# Shaping an antibody Fv against a bacterial host-attachment protein

The target, a bacterial protein required for attachment to host cells: MTAWVLVADASRARIFSADKSFSELQELQDFAHPESRLHEQSMQSDRPGRVFDSAGDGRHAMGKENPPKKHEATRFAKTLCEHINMGRARGDFEKLYIIAAPAFLGELRQGMNPTTQKAVVEEVSKNLATQSVEEIRAQLPQFL

The starting Fv: VH: QVQLVQSGAEVKKPGSSVKVSCKASGGTYNNLFISWVRQAPGQGLEWMGGIYLKFGDANYAQKFQGRVTITADESSAYMELSSLRSEDTAVYYCATNLSRLNASYFDYWGQGTLVTVSS VL: DIQMTQSPSTLSASVGDRVTITCRASQNVHIALAWYQQKPGKAPNLLIYKIDELQTGVPSRFSGSGSGTEFTLTISSLQPDDLATYYCQQSFSGLTFGQGTKVEVK

The two are predicted to dock like this:
């Protein structure tokens, strides 16, 4: 059985594959979504006060601080899930492991279809997107 | 909490086969990984192989490749060792990990099954 | 295969003593290192995983340390209940156990 390992945060992701014989991970694909940082930077530079003291209503202030960042993370998660859902439908993997930052893991769960969700063996709530292959592998079961 | 209950002790002749069962109870999800570990008298622990109950794919230690067959049903795993020799006299344990973060470490063990191979 | 070598093979110590058991791997196992306790006539019990993470329900007198190829299990104050054989286990490549360390309490 072929396994895929998705390692992701809101701005980058890496997909690895492994067969059942030994646990060597082969990197298949690398994704980048730098817009998650650019939107937050742009929001701070062009709209002073709206981010920090806008509307005086805590609900409105919270909404303005969060929506652009969360929107880009949701968009990135949907892109990743489209890729993963298609891979599952093609039979490119039978088992899926997910290592993702806590908030982003929730976004990924929402974008996976039921067939892909059934293939998930384990979810690790950690941001390891920039870690070495060896460090990533150490967080996973010996037999993928 | 899960419990692993194994089948009873067996006495076998050289050249025969033995099949040991391991039943998981206590209500975990169906992606449980059950491993088989043996211990010869006065010796250490030796991993033989394991199986994901959900997927039914088995993994074997190189030493046992070709002599061991691990199978599973919904709640049980089975280990069959063929072409038995006196060196195969051992206690055979099944073991698993219920924590999704620590699937390579065994936090639950069966009681063990003594298999004696004697001529 | 990654070989795991424990030392000492046996040790005898008094109640209250600090006990250390060493495990050497034939190659780097990263954080994929666990320790087990096995009492006579019983199945092994997990003590420590990921080098230094204490399993739930294990007394705090047990601790793990090390990195790469060298690892140590420490019992800060030996108790009569600690009469057992201790095994290290790697899970980086395959699954292999050390040969065991028998701890006898005087």
């Amino acid at each position: 059985m072929t396994a895929w390992v998705l390692v992701a945060d809101a701005s980058r992701a890496r997909i690895f594959s492994a067969d059942k014989s030994f646990s060597e991970l082969q990197e298949l694909q690398d994704f980048a979504h730098p817009e998650s940082r650019l939107h937050e930077q742009s929001m701070q530079s062009d709209r002073p006060g709206r981010v920090f003291d806008s509307a005086g209503d805590g609900r409105h202030a919270m909404g303005k601080e969060n929506p652009p960042k969360k929107h880009e993370a949701t968009r990135f998660a949907k892109t990743l899930c489209e890729h993963i859902n298609m891979g599952r439908a093609r039979g490119d993997f039978e088992k899926l492991y997910i290592i993702a930052a806590p908030a982003f893991l929730g976004e990924l769960r929402q974008g996976m279809n039921p067939t892909t969700q059934k293939a998930v063996v384990e979810e690790v709530s950690k941001n390891l997107a920039t870690q070495s292959v060896e460090e990533i592998r150490a967080q996973l079961p010996q037999f993928l | 909490q899960v419990q692993l209950v194994q089948s009873g002790a067996e006495v076998k002749k050289p050249g025969s086969s033995v099949k040991v069962s391991c039943k998981a109870s206590g209500g975990t999800y169906n992606n449980l990984f059950i491993s088989w570990v043996r211990q010869a008298p006065g010796q250490g622990l030796e991993w033989m192989g394991g199986i994901y109950l959900k997927f039914g794919d088995a993994n074997y230690a190189q030493k046992f490749q070709g002599r061991v067959t691990i199978t599973a049903d919904e709640s049980s795993a089975y280990m069959e060792l063929s072409s038995l020799r006196s060196e195969d006299t051992a206690v055979y344990y099944c073991a698993t990990n219920l924590s999704r973060l620590n699937a390579s470490y065994f936090d639950y063990w069966g009681q063990g099954t003594l298999v004696t191979v004697s001529s | 295969d990654i070989q795991m070598t424990q030392s000492p093979s046996t040790l005898s110590a008094s109640v209250g003593d600090r006990v250390t058991i060493t495990c050497r791997a034939s190659q780097n196992v990263h954080i994929a290192l666990a320790w087990y306790q096995q009492k006579p006539g019983k199945a092994p019990n997990l003590l420590i995983y990921k080098i230094d993470e204490l399993q739930t329900g294990v007394p705090s007198r047990f601790s793990g340390s090390g990195s790469g190829t060298e690892f140590t299990l420490t019992i800060s104050s030996l108790q009569p209940d600690d009469l057992a054989t201790y095994y290290c286990q790697q899970s980086f490549s395959g699954l292999t156990f050390g040969q065991g360390t028998k701890v006898e309490v005087k």

The site spans strand residues K95, Y97, E122 and V124, a helix around A138, loop residues near F22, and the tail from L140 to L144. Target residues carry no prefix, while H: and L: mark the binder's heavy and light chains, each numbered sequentially. All structures and outcomes here are computed predictions, and real binding may differ.

## Round 1: H:L101M and L:H30Y

The starting Fv has no reliable placement, so the contacts of H:L101 (CDR-H3) and L:H30 (CDR-L1) are unknown. Do H:L101M and L:H30Y tighten or loosen the modelled complex?

They loosen it and are dropped. Placement remains uncertain, leaving no contacts to explain why.

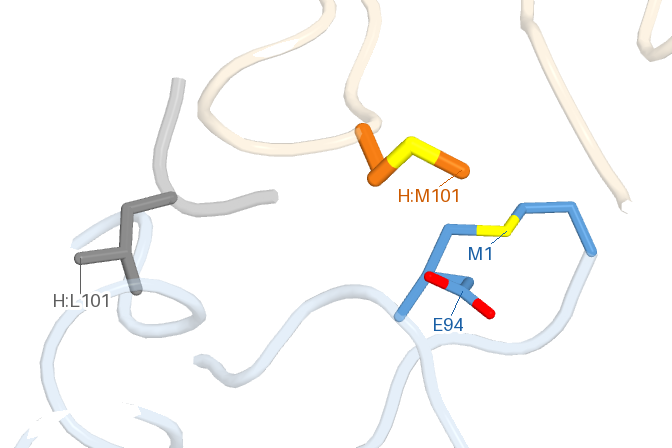
H:L101M with target M1 and E94, showing the old side chain in gray, the new in orange and target residues in blue. Here and below, any dashes link polar atoms that lie close in one sampled model; the text follows the consensus of the predictions, so the two can differ.

## Round 2: H:Y52H and L:F92Y

H:Y52 (CDR-H2) and L:F92 (CDR-L3) likewise have no assignable partners. Is predicted binding impaired by H:Y52H and L:F92Y?

Not at all; it is enhanced, and this becomes the working design. H:H52 hydrogen-bonds to K95, and the L:Y92 backbone to Q142. These bonds may settle the Fv in place, though neither substitution can be credited alone.

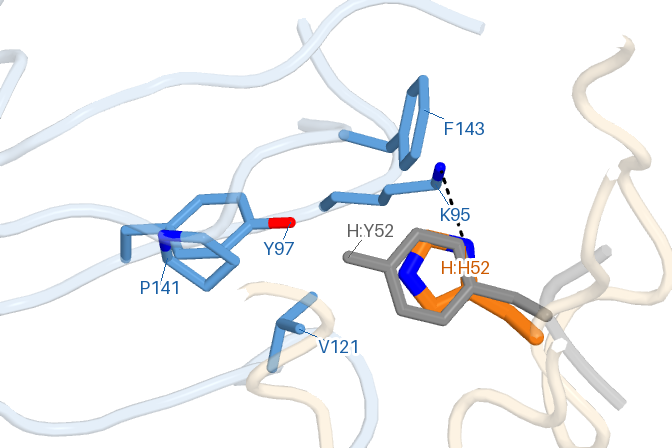
H:Y52H with target K95, Y97 and F143.

## Round 3: H:N59M and H:S99R

H:N59 (CDR-H2) rests against F143, and H:S99 (CDR-H3) grazes E122. What would you anticipate from H:N59M with H:S99R?

A steep predicted decline, so neither stays. The Fv no longer docks convincingly, perhaps because the longer side chains lack room.

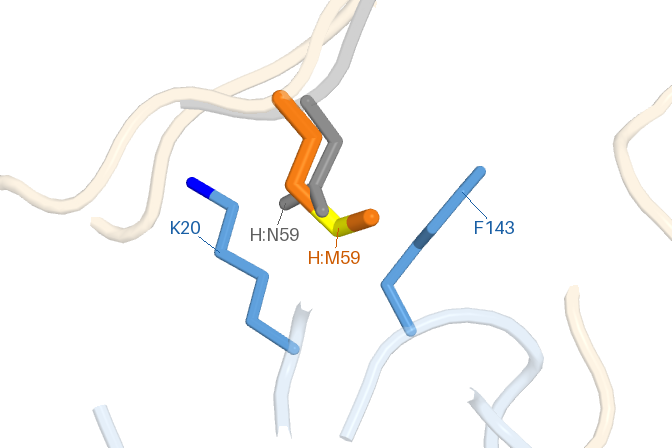
H:N59M with target K20 and F143.

## Round 4: H:N59H and L:Y92F

H:N59 lies against F143, while the L:Y92 backbone bonds to Q142. Evaluate H:N59H with L:Y92F: better binder, worse or equivalent?

Worse, by prediction, and both are discarded. H:H59 contacts S21 and F143, but L:F92 only brushes Q142. The lost backbone bond may matter, although tyrosine's hydroxyl could support it only indirectly.

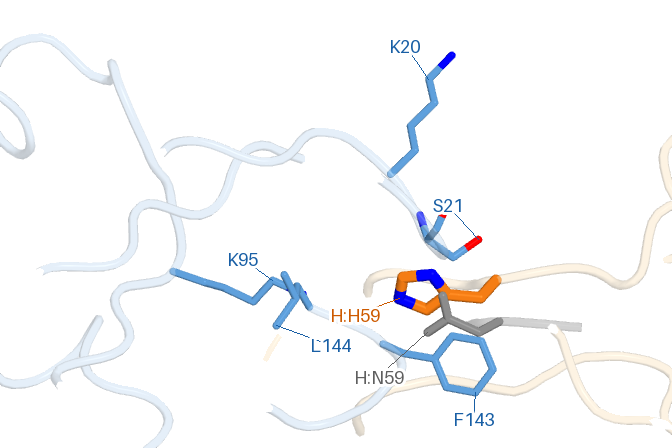
H:N59H with target S21 and F143.

## Round 5: H:N102V and L:G94W

H:N102 (CDR-H3) skims E122, and the backbone of L:G94 (CDR-L3) hydrogen-bonds to Q142. Is the modelled complex tighter or looser with H:N102V and L:G94W?

Much looser, without a dependable placement, and the pair is rejected. Tryptophan may disrupt a turn that needs glycine's small size, but valine could also contribute.

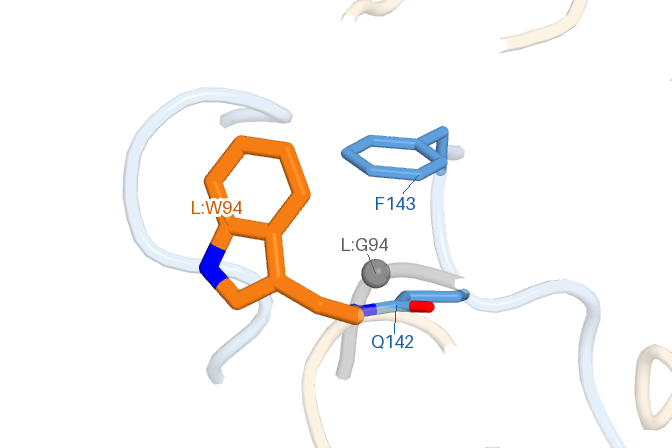
L:G94W with target Q142 and F143.

## Round 6: H:R100A, H:A103S and L:S91P

In CDR-H3, H:R100 has no consistent partner and H:A103 grazes P141; L:S91 (CDR-L3) brushes Q142. Do H:R100A, H:A103S and L:S91P impair binding?

No, predicted binding is roughly preserved, and the working design stands. H:A100 meets E122 and bonds to it through its backbone, and H:S99 also bonds to E122. Losing the L:L95 contact with F143 may offset these gains.

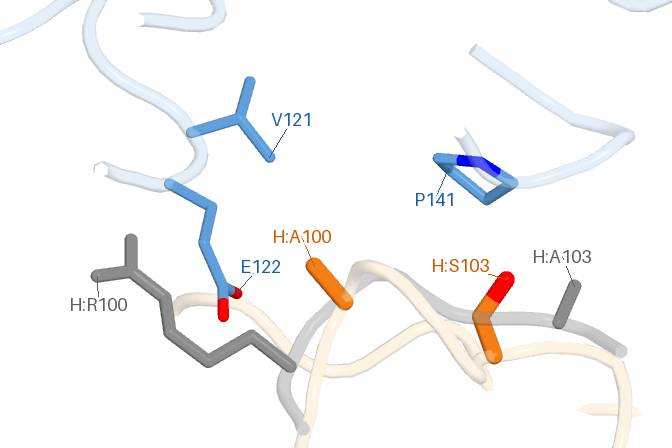
H:R100A and H:A103S with target V121, E122 and P141.

## Round 7: H:A58Y and H:N102I

The backbone of H:A58 (CDR-H2) hydrogen-bonds to K20, while H:N102 lightly touches E122. What should follow from H:A58Y and H:N102I?

A large drop in predicted binding, so both are abandoned. Docking becomes uncertain. H:102 may dislike branched hydrophobic residues, but here and in round 5 a bulky aromatic arrives too, clouding that inference.

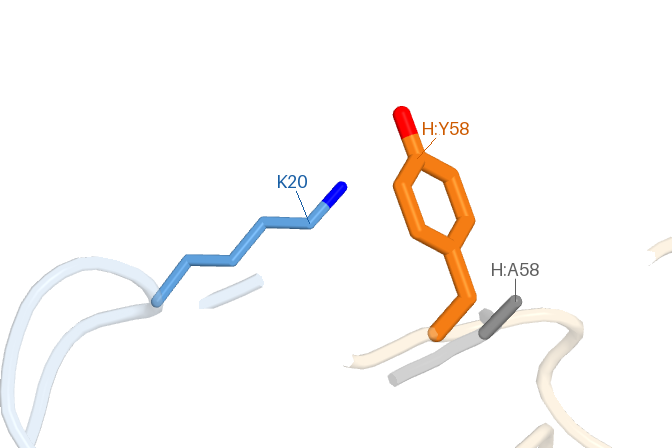
H:A58Y with target K20.

## Round 8: L:H30Y and L:S91K

L:H30 sits against A138, and L:S91 just reaches Q142. Do L:H30Y and L:S91K make a better, worse or equivalent binder?

A better predicted binder, and both carry forward. L:K91 hydrogen-bonds to the backbones of A138 and L140, and L:Y30 covers E134 and A138. L:A32 and L:Y92 also gain helix contacts, while some with K118, M1 and F143 lapse. Lysine's amine plausibly suits exposed carbonyls at the helix end. L:H30Y also appears in round 1's losing pair, so context may matter.

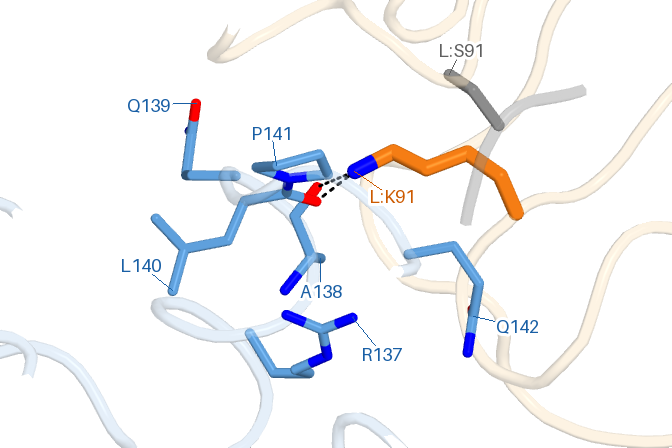
L:S91K with target A138, L140 and Q142.

## Round 9: H:N59Q, H:L101I and L:Y30H

H:N59 contacts F143, and L:Y30 covers E134 and A138. H:L101 nestles against V124 and L140, its backbone bonding to E122. Do H:N59Q, H:L101I and L:Y30H tighten or loosen the modelled complex?

They loosen it greatly, and none is kept. H:Q59 gains a bond to S21, but H:I101 loses the E122 bond, L:H30 leaves A138, and H:S104 loses its bond to Q142's backbone. A poorer hold on helix and tail may outweigh the gains.

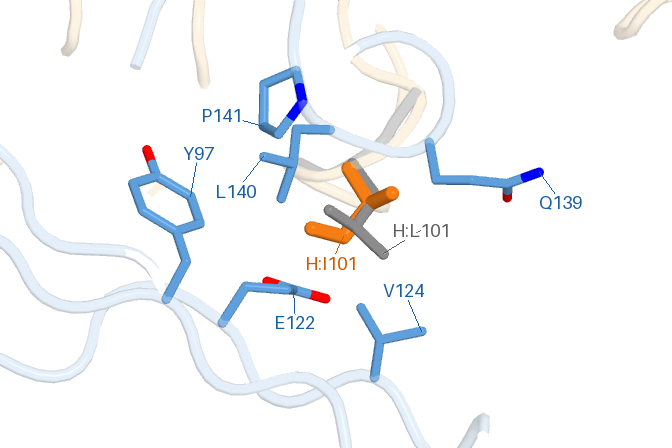
H:L101I with target E122, V124, L140 and P141.

## Round 10: H:K54R and H:L101F

H:K54 (CDR-H2) has no lasting contact; H:L101 engages E122, V124 and L140. Does binding suffer with H:K54R and H:L101F?

No, it is predicted to stay about level, and the working design is unchanged. H:R54 grazes K118, while H:F101 retains E122 and V124 but loses L140. The strand surface seems to tolerate a larger hydrophobic group.

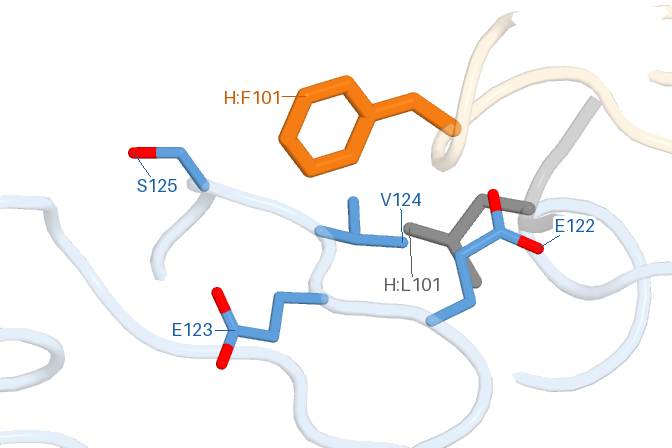
H:L101F with target E122 and V124.

## Round 11: H:N59Y, H:S104G and L:I31M

H:N59 touches F143, H:S104 (CDR-H3) bonds to Q142's backbone, and L:I31 (CDR-L1) leans on A138. What would you expect from H:N59Y, H:S104G and L:I31M?

A predicted decline, and all are dropped. H:Y59 adds hydrogen bonds to K95 and L144's backbone, but glycine has no hydroxyl for Q142, and L:Y30, L:M31 and L:A32 no longer press on A138. Those losses probably dominate.

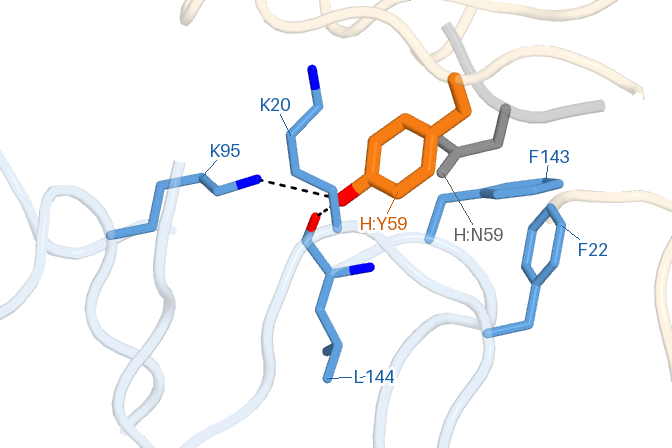
H:N59Y with target K20, K95, F143 and L144.

## Round 12: H:F33S, L:Y30W and L:K50R

H:F33 (CDR-H1) meets F143, L:Y30 covers E134 and A138, and L:K50 (CDR-L2) sits near the similarly charged K126. Judge H:F33S, L:Y30W and L:K50R together: better, worse or equivalent?

Worse in the model, so none stays. L:W30 adds E135, and L:R50 bonds to Q139 while remaining near K126. However, H:S33 scarcely reaches F143 and H:L101 leaves V124. Losing this hydrophobic packing may cost more than new contacts repay.

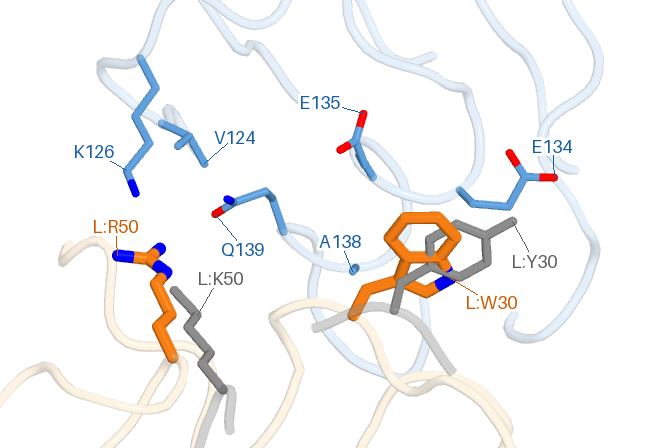
L:Y30W and L:K50R with target K126, E134, E135, A138 and Q139.

## Round 13: H:D57T and L:A32L

H:D57 (CDR-H2) forms a salt bridge with K95, and L:A32 (CDR-L1) fits against A138. Will H:D57T and L:A32L tighten or loosen the computed complex?

They loosen it sharply and are rejected. No trustworthy docking remains. Threonine cannot supply the negative charge, and leucine may crowd the helix; either could be responsible.

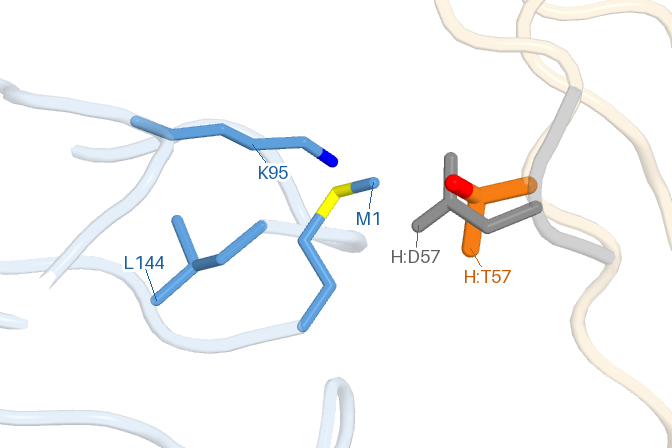
H:D57T with target M1, K95 and L144.

## Round 14: H:D57M and L:I31F

H:D57 pairs with K95, while L:I31 rests on A138. Is predicted binding impaired by H:D57M and L:I31F?

Yes, severely, and neither is kept. Placement is again unresolved. Both H:D57 replacements remove the charge, suggesting that the salt bridge matters, but both come with added bulk in CDR-L1.

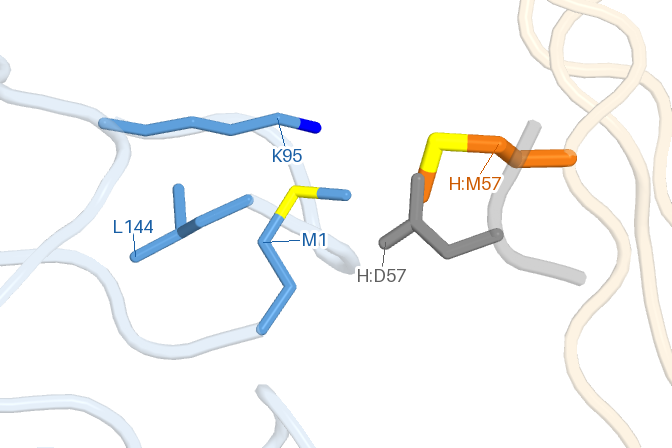
H:D57M with target M1, K95 and L144.

## Round 15: H:F33P, H:R100P and L:S93R

H:F33 contacts F143; H:R100 now bonds to Y97 and lies along V121 and E122; L:S93 (CDR-L3) skims F22 and Q142. What do you anticipate from H:F33P, H:R100P and L:S93R?

A predicted improvement, and all join the working design. L:R93 forms a salt bridge with E24, H:P100 rests on E122, and H:P33 keeps the F143 packing that serine loses. H:W47 and H:H52 gain packing on the tail, although the backbone bonds from H:L101 and L:G94 disappear. Charge pairing and loops stiffened by proline could both help.

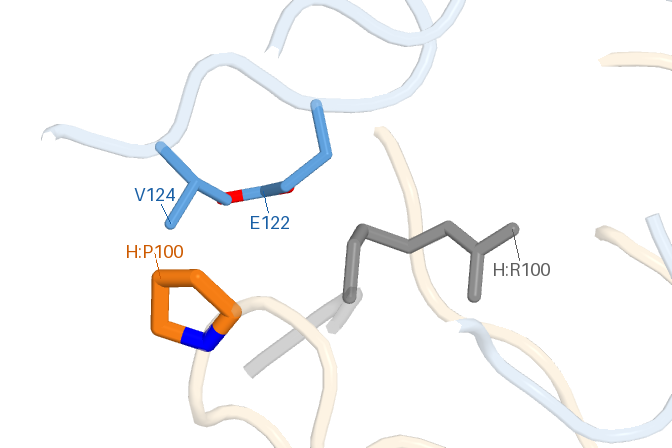
H:R100P with target E122 and V124.

## Round 16: H:A103L, L:V29A and L:I31F

H:A103 sits on P141; in CDR-L1, L:V29 grazes A138 and L:I31 presses against it. Evaluate H:A103L, L:V29A and L:I31F: better binder, worse or equivalent?

A far worse predicted binder, so the working design stands. H:L103 retains P141, L:A29 has no stable partner, and L:F31 spreads across E135, A138 and Q139. Meanwhile H:P33 loses F143 and L:Y30 loses A138, suggesting that extra bulk displaces other contacts.

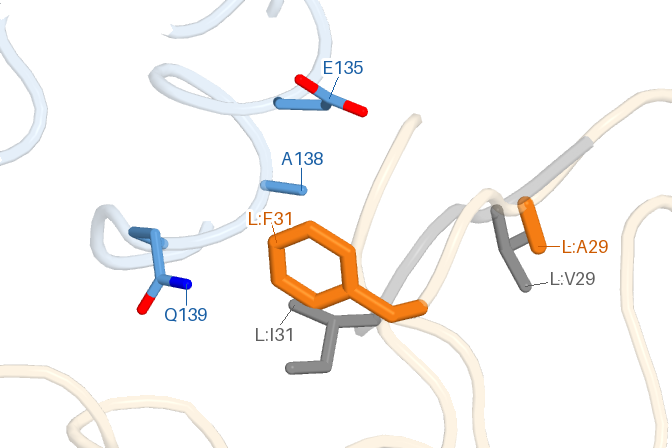
L:I31F and L:V29A with target E135, A138 and Q139.

## The best design and what this target wants

The overall best carries H:F33P, H:Y52H, H:R100P, L:H30Y, L:S91K, L:F92Y and L:S93R. It is predicted to bind far better than the start, with moderate confidence in its interface.

Its sequence: VH: QVQLVQSGAEVKKPGSSVKVSCKASGGTYNNLPISWVRQAPGQGLEWMGGIHLKFGDANYAQKFQGRVTITADESSAYMELSSLRSEDTAVYYCATNLSPLNASYFDYWGQGTLVTVSS VL: DIQMTQSPSTLSASVGDRVTITCRASQNVYIALAWYQQKPGKAPNLLIYKIDELQTGVPSRFSGSGSGTEFTLTISSLQPDDLATYYCQQKYRGLTFGQGTKVEVK

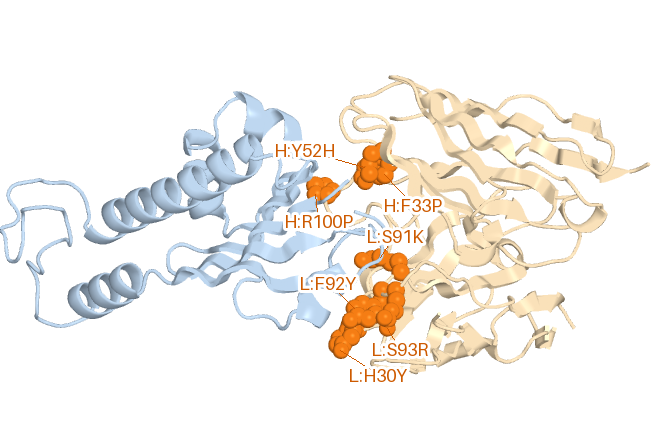
The final complex, with the target pale blue, the binder pale orange and side chains that differ from the start as orange spheres.

The predictions favor enclosing the target's tail. The rings of H:P33, H:H52 and framework residue H:W47 surround F143 alongside H:N59, while hydrogen-bond donors at H:S104 and L:K91 reach the tail's backbone. The helix appears to suit tyrosines at L:30 and L:92, with isoleucine at L:31 and alanine at L:32 against A138.

Along the strands, the model favors hydrophobic side chains at H:F55 and H:L101, with polar H:N31 and H:H52 bonding to E122 and Y97, respectively. It also favors complementary charges: acidic H:D57 opposite K95 and basic L:R93 opposite E24.

Because substitutions always come in groups, individual warnings are tentative. The predictions argue against neutralizing H:D57, removing the H:S104 hydroxyl, enlarging H:N59, making H:N102 hydrophobic, or adding bulk at H:A58, L:I31, L:A32 or L:G94. Above all, they discourage adding new contacts at the expense of the existing hold on A138 and the tail.